Client: My target is an antibiotic biosynthesis monooxygenase from Brevibacillus. The site is mostly helical, with small side chains and a tryptophan amid many charges. How does a nanobody cover the nonpolar parts while accommodating those charges?

The target: MLTVFIEYKVKEEQREAYLQEMSRIPQQVAERGGRGYRFYEGLDQPCLFVESFEVEDETVYQAIKAWRTGDRRFAPYLAGGLEKMHVWAFQPVALGRS

The starting nanobody: QVQLQESGGGLVQPGGSLRLSCAASGRTFSIAAASWFRQAPGKEREFVATAIFTKGRTFYADSVQGRFTVSRDNAKNTVYLQMNSLKPEDTAVYYCAIFVKFRDGSKGYYWGQGTQVTVSS

Backbone model:
Amino acid sequence: MLTVFIEYKVKEEQREAYLQEMSRIPQQVAERGGRGYRFYEGLDQPCLFVESFEVEDETVYQAIKAWRTGDRRFAPYLAGGLEKMHVWAFQPVALGRS
Amino acid sequence: QVQLQESGGGLVQPGGSLRLSCAASGRTFSIAAASWFRQAPGKEREFVATAIFTKGRTFYADSVQGRFTVSRDNAKNTVYLQMNSLKPEDTAVYYCAIFVKFRDGSKGYYWGQGTQVTVSS
Repeated sequence: MLTVFIEYKVKEEQREAYLQEMSRIPQQVAERGGRGYRFYEGLDQPCLFVESFEVEDETVYQAIKAWRTGDRRFAPYLAGGLEKMHVWAFQPVALGRS
Repeated sequence: QVQLQESGGGLVQPGGSLRLSCAASGRTFSIAAASWFRQAPGKEREFVATAIFTKGRTFYADSVQGRFTVSRDNAKNTVYLQMNSLKPEDTAVYYCAIFVKFRDGSKGYYWGQGTQVTVSS
């Protein structure tokens, strides 16, 4: 199980239009193998957004990354375009307790 | 240590069809997923299609849904993009990208060099 993060900044004047465009993304992520979708905005950085969700394995991660980083619907809203949409996957690390 | 070779591009009239191939060679591997992208001159690269072979899933950009189909020939280690009802706006360099798993458990993500598709009368 991997945790995926997607980070980008939205142009301030486009924020509300972007949020309308985003309305279907949680469902599309779920249909494509993501679970537990959450959507965040920076507390001290307006229009900096982070999406998070879990995927079963790296194969699903790579497929979602390919889709999101190439989905031109969002390019006009992003500061710096799709090139500035950052997508990462993290695996859990066990911490010792004994 | 995987090389991808795209082929099947060319010039076609509107309404025509093309089949792109992405042949993978190199050390022994399995293809877990494949994606197709395209880039027209002066434009950003855009997503076209993905197949997740381990899940039996495919999905497409809205602009090509219903016209394009991704498939695979396991025996040939080749992924295909069947493009039907082609339009001038489909004109672009098409790239494949393949996520593979090797026998030793290692993984790789590889891009092809691209093949030109031109839809013009």

Consultant: Every structure and binding effect here is a computed prediction, with no measurement behind it. Numbering runs sequentially along each chain, without an antibody scheme, and mutations are always in the nanobody. At the start, its Thr50, Ile52 and Phe59 meet target Ala63, while its Lys55 and Lys107 pair with target Glu56 and Glu58.

Client: What about Lys55 to Tyr with Phe59 to Glu, both in CDR2?

Consultant: The score is essentially unchanged, so the starting design remains the running best. Tyr55 trades a salt bridge with target Glu56 for a hydrogen bond to target Asp57. Glu59 loses the ring's contacts with target Ala63 and Trp67 and approaches the like charge of target Glu31. Gains and losses may cancel.

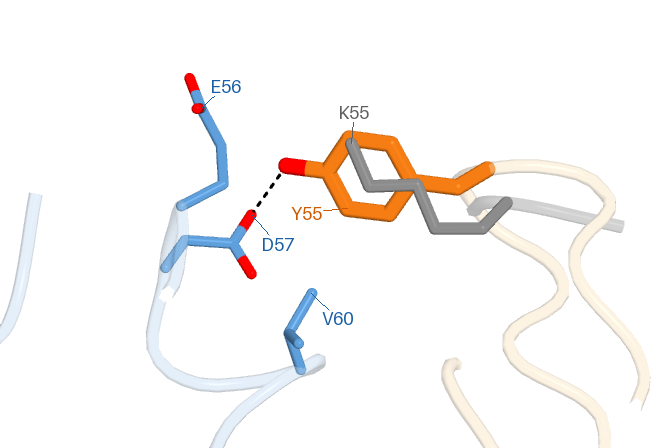
Lys55 to Tyr beside target Glu56, Asp57 and Val60, with the old side chain gray, the new one orange and target residues blue. These views use one predicted model apiece and draw its polar contacts as dashes; the text counts only contacts that most of the models share.

Client: And Thr58 to Ser in CDR2, with Lys107 to Arg in CDR3?

Consultant: This mutant is superior by the score and becomes the running best. Position 58 has no lasting target contact either way, and Arg107 keeps the salt bridge with target Glu58. Arginine offers more hydrogen-bond donors, but the contacts neither explain the gain nor assign it to one mutation.

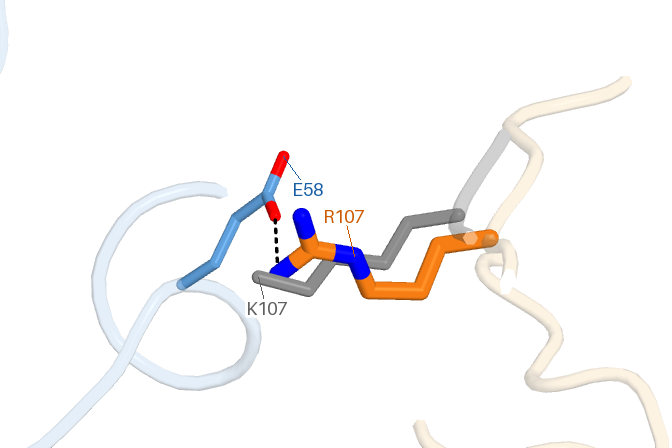
Lys107 to Arg beside target Glu58.

Client: Suppose Thr50 to Arg in CDR2 joins Phe99 to Tyr in CDR3?

Consultant: That is far inferior by the score, and no reliable binding pose emerges. Thr50 lies against target Ala63, where a long, charged side chain may not fit. Phe99 rests on target Glu58, Thr59 and Gln62, and an added hydroxyl could also interfere.

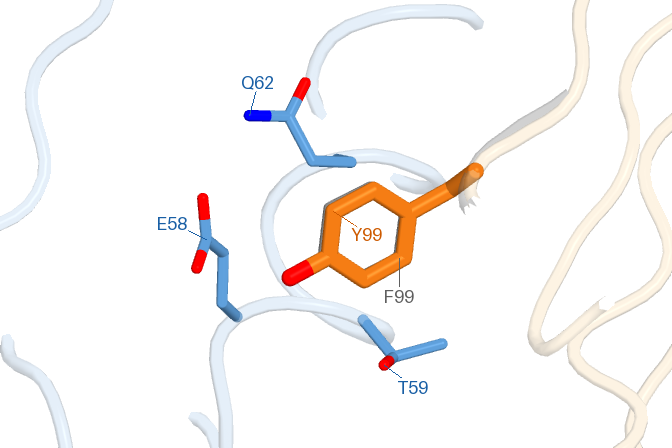
Phe99 to Tyr, overlaid on the earlier pose, with target Glu58, Thr59 and Gln62.

Client: How about Phe59 to Ser with Phe99 to Gly?

Consultant: By the score it is far inferior, again without a dependable pose. The Phe59 ring covers target Arg32, Ala63 and Trp67. Removing it along with the Phe99 ring probably strips away too much packing surface.

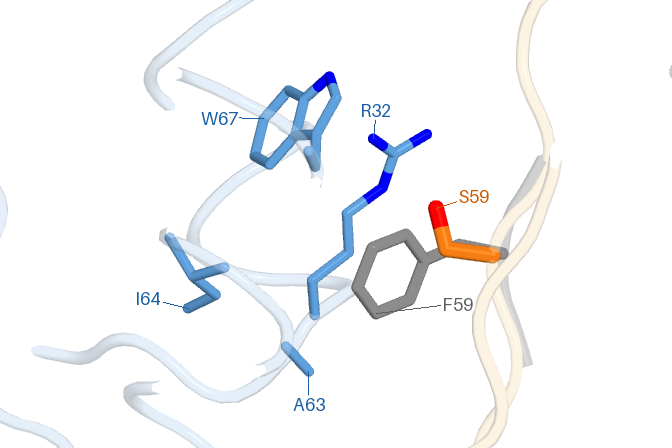
Phe59 to Ser, overlaid on the earlier pose, with target Arg32, Ala63, Ile64 and Trp67.

Client: What does Thr50 to Ile do alone?

Consultant: It makes the design far inferior by the score. Isoleucine still touches target Ala63, but framework Phe37 leaves target Ala66, and framework Glu44 loses its salt bridge to target Arg72. I infer that even modest extra bulk here disturbs how the nanobody sits.

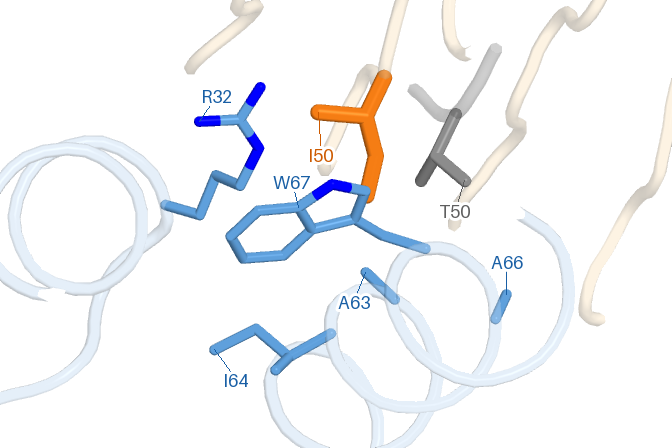
Thr50 to Ile near target Ala63, Ala66 and Trp67.

Client: And Thr50 to Asn with Phe99 to Leu?

Consultant: The pair is inferior by the score. Asn50 adds a hydrogen bond to the backbone of target Ala63, but Leu99 reaches only target Thr59, giving up Glu58 and Gln62. The nanobody's Phe59 also leaves target Ala63 and Trp67. The new bond apparently cannot repay the lost packing.

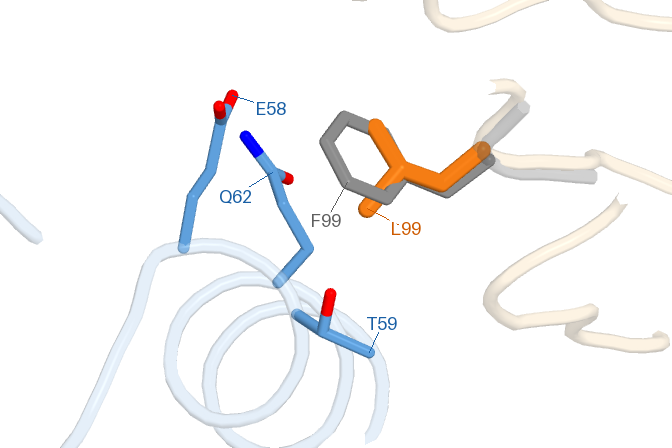
Phe99 to Leu near target Glu58, Thr59 and Gln62.

Client: What about Ala32 to Leu in CDR1, with Phe59 to Leu?

Consultant: The score rates it far inferior. Position 32 only grazes target Thr59, before and after. Leu59 keeps target Arg32 but loses Ala63 and Trp67. That may be the cost, although the earlier Glu59 mutant loses those contacts without falling behind.

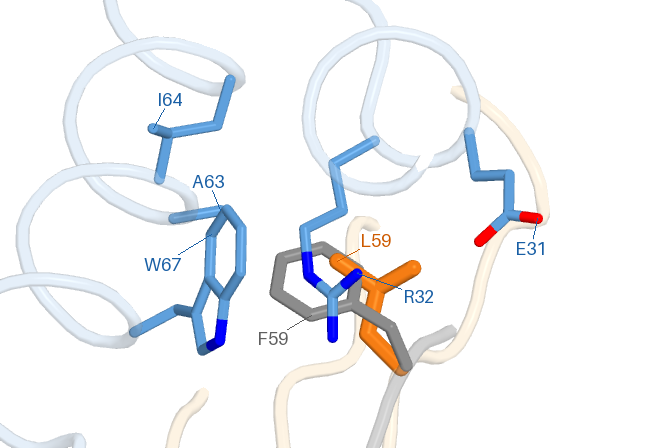
Phe59 to Leu near target Arg32, Ala63 and Trp67.

Client: Take Ala33 to Gly in CDR1 and Thr54 to Ile in CDR2.

Consultant: Together they are far inferior by the score. Ile54 turns a glancing contact with target Thr59 into packing, while Gly33 loses alanine's light touch on that residue. The nanobody's Phe59 also parts from target Trp67. Glycine may loosen the loop or leave a gap.

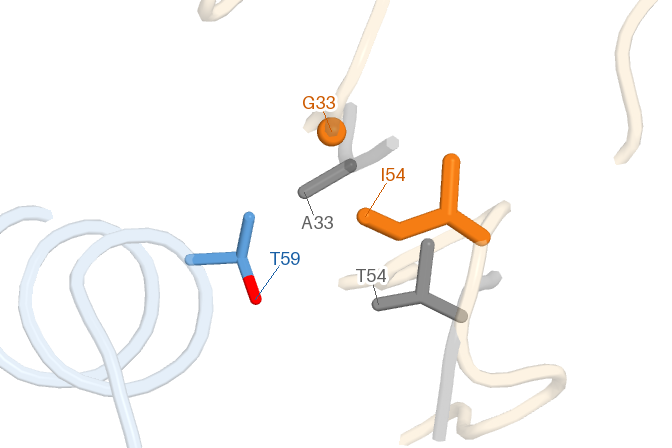
Thr54 to Ile and Ala33 to Gly beside target Thr59.

Client: And Ala33 to Val on its own?

Consultant: Superior by the score, so it joins Ser58 and Arg107 in the running best. Where alanine hardly reaches target Thr59, valine sits against both Thr59 and Ala63. Its compact, branched side chain likely fills space over their methyl groups.

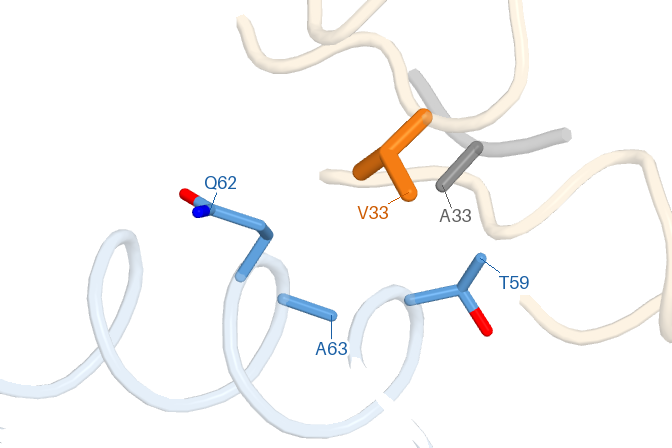
Ala33 to Val near target Thr59, Gln62 and Ala63.

Client: How does Thr50 to Tyr with Phe99 to Gln fare?

Consultant: It comes out far inferior by the score, with no trustworthy pose. Tyrosine may crowd target Ala63, which threonine already touches, and glutamine lacks the flat face that Phe99 presents to target Glu58 and Gln62.

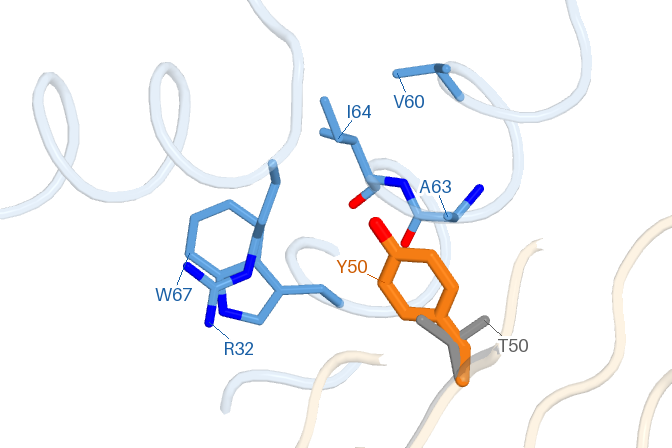
Thr50 to Tyr, overlaid on the earlier pose, with target Val60, Ala63 and Trp67.

Client: What about Thr54 to Ile with Arg107 to Lys?

Consultant: The score shows little difference, and the running best stays. Ile54 makes no sustained contact this time, while lysine keeps arginine's packing and salt bridge with target Glu58. Either positive side chain seems to serve.

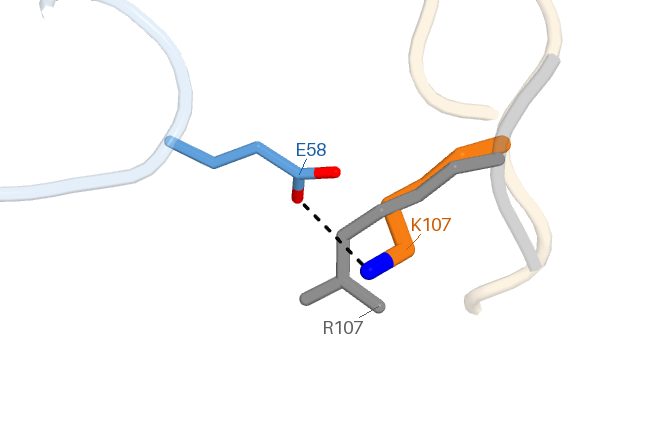
Arg107 to Lys beside target Glu58.

Client: And Arg103 to Ser in CDR3?

Consultant: It is about level by the score and is not carried forward. Neither side chain engages the target steadily, so this charge appears dispensable.

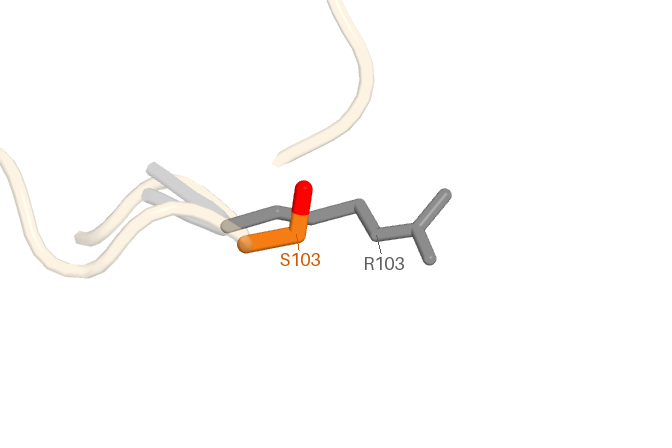
Arg103 to Ser, with no target residue close enough to draw.

Client: Consider Arg57 to Lys in CDR2, with Arg107 to Leu.

Consultant: The result is comparable by the score, leaving the running best in place. Lys57 loses arginine's hydrogen bond to the backbone of target Glu31. Leu107 still lies against target Glu58, without the salt bridge. Regained packing, including the nanobody's Phe59 on target Trp67, may compensate.

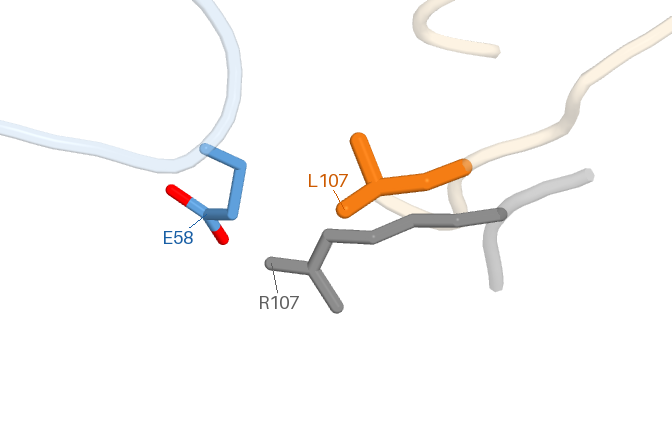
Arg107 to Leu beside target Glu58.

Client: What of Ser35 to Phe in CDR1, with Phe99 to Asn?

Consultant: This mutant proves far inferior by the score. Serine just brushes target Ala66, whereas Phe35 contacts target Gln62, Ala63 and Ala66. But Asn99 scarcely reaches target Gln62, and the nanobody's Ile52 and Phe59 lose target Val60 and Ala63, respectively. The new ring may displace its neighbors.

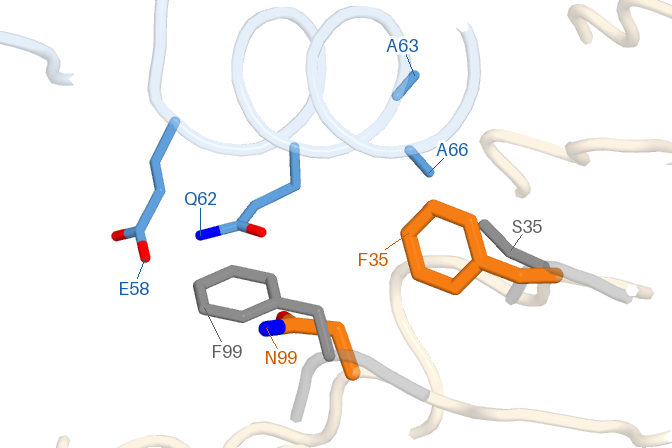
Ser35 to Phe and Phe99 to Asn near target Glu58, Gln62, Ala63 and Ala66.

Client: And Ala32 to Leu with Arg57 to Phe?

Consultant: By the score this is superior, and both mutations enter the running best. Leu32 now rests on target Thr59. Phe57 exchanges the hydrogen bond to target Glu31 for packing on target Arg32, whose flat charged group can suit an aromatic ring. Framework Tyr60 also gains a backbone hydrogen bond to that arginine. Neither mutation can claim sole credit.

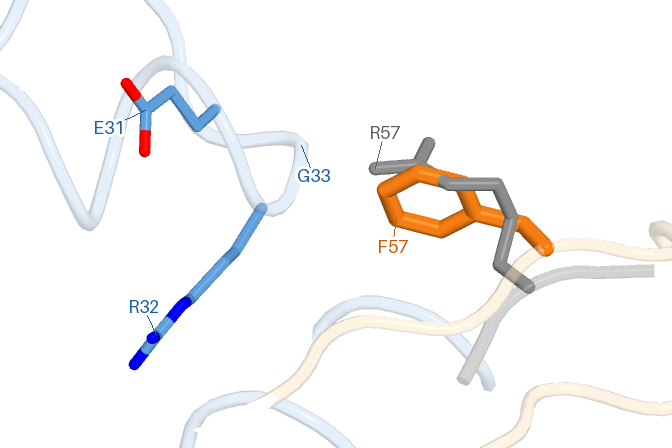
Arg57 to Phe near target Glu31, Arg32 and Gly33.

Client: What about Val33 to Ala with Arg107 to Leu?

Consultant: That leaves the design far inferior by the score. Ala33 loses target Ala63 and only skims target Thr59, which the nanobody's Leu32 and Ile52 also release. Leu107 touches target Glu58 but forfeits the salt bridge. Since Leu107 is tolerated in another mutant, I suspect mainly the missing valine.

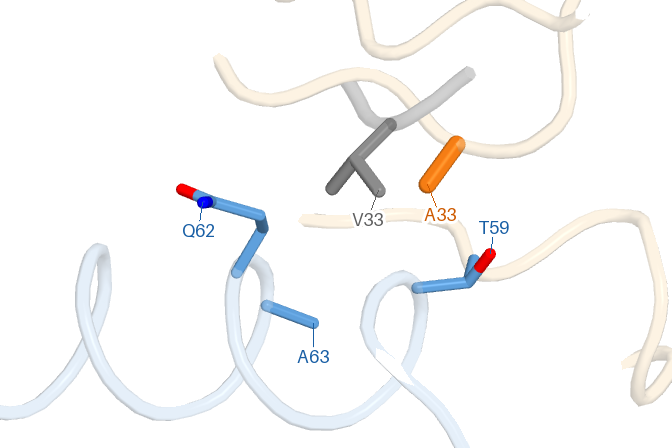
Val33 to Ala near target Thr59, Gln62 and Ala63.

Client: Which design is best overall?

Consultant: The one carrying Ala32 to Leu, Ala33 to Val, Arg57 to Phe, Thr58 to Ser and Lys107 to Arg. It is far superior to the start by the score, with a confidently predicted interface.

Its sequence: QVQLQESGGGLVQPGGSLRLSCAASGRTFSILVASWFRQAPGKEREFVATAIFTKGFSFYADSVQGRFTVSRDNAKNTVYLQMNSLKPEDTAVYYCAIFVKFRDGSRGYYWGQGTQVTVSS

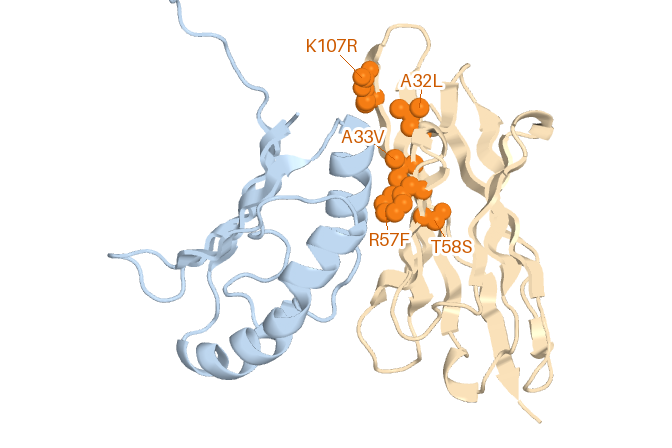
The final complex, with the target pale blue, the nanobody pale orange and side chains that differ from the start as orange spheres.

Client: So what does this target want from a binder?

Consultant: The predictions favor closely fitted packing over target Thr59, Val60 and Ala63, supplied by the nanobody's Leu32, Val33, Thr50 and Ile52, with the clearest evidence for valine at 33. They favor aromatic rings around that patch: Phe57 against target Arg32, Phe59 across target Arg32, Ala63 and Trp67, and Phe99 on target Glu58 and Gln62. Framework Phe37 and Phe47 extend the cover to target Ala66 and Trp67.

Complementary charges line the edge, with Lys55 facing target Glu56 and Asp57, Arg107 facing target Glu58, and framework acids facing target arginines, though individual salt bridges seem negotiable. Avoid enlarging Thr50 or shrinking Val33. Be wary of bulk at 35 and of replacing Phe99, which loses in every mutant tried, albeit always alongside another mutation.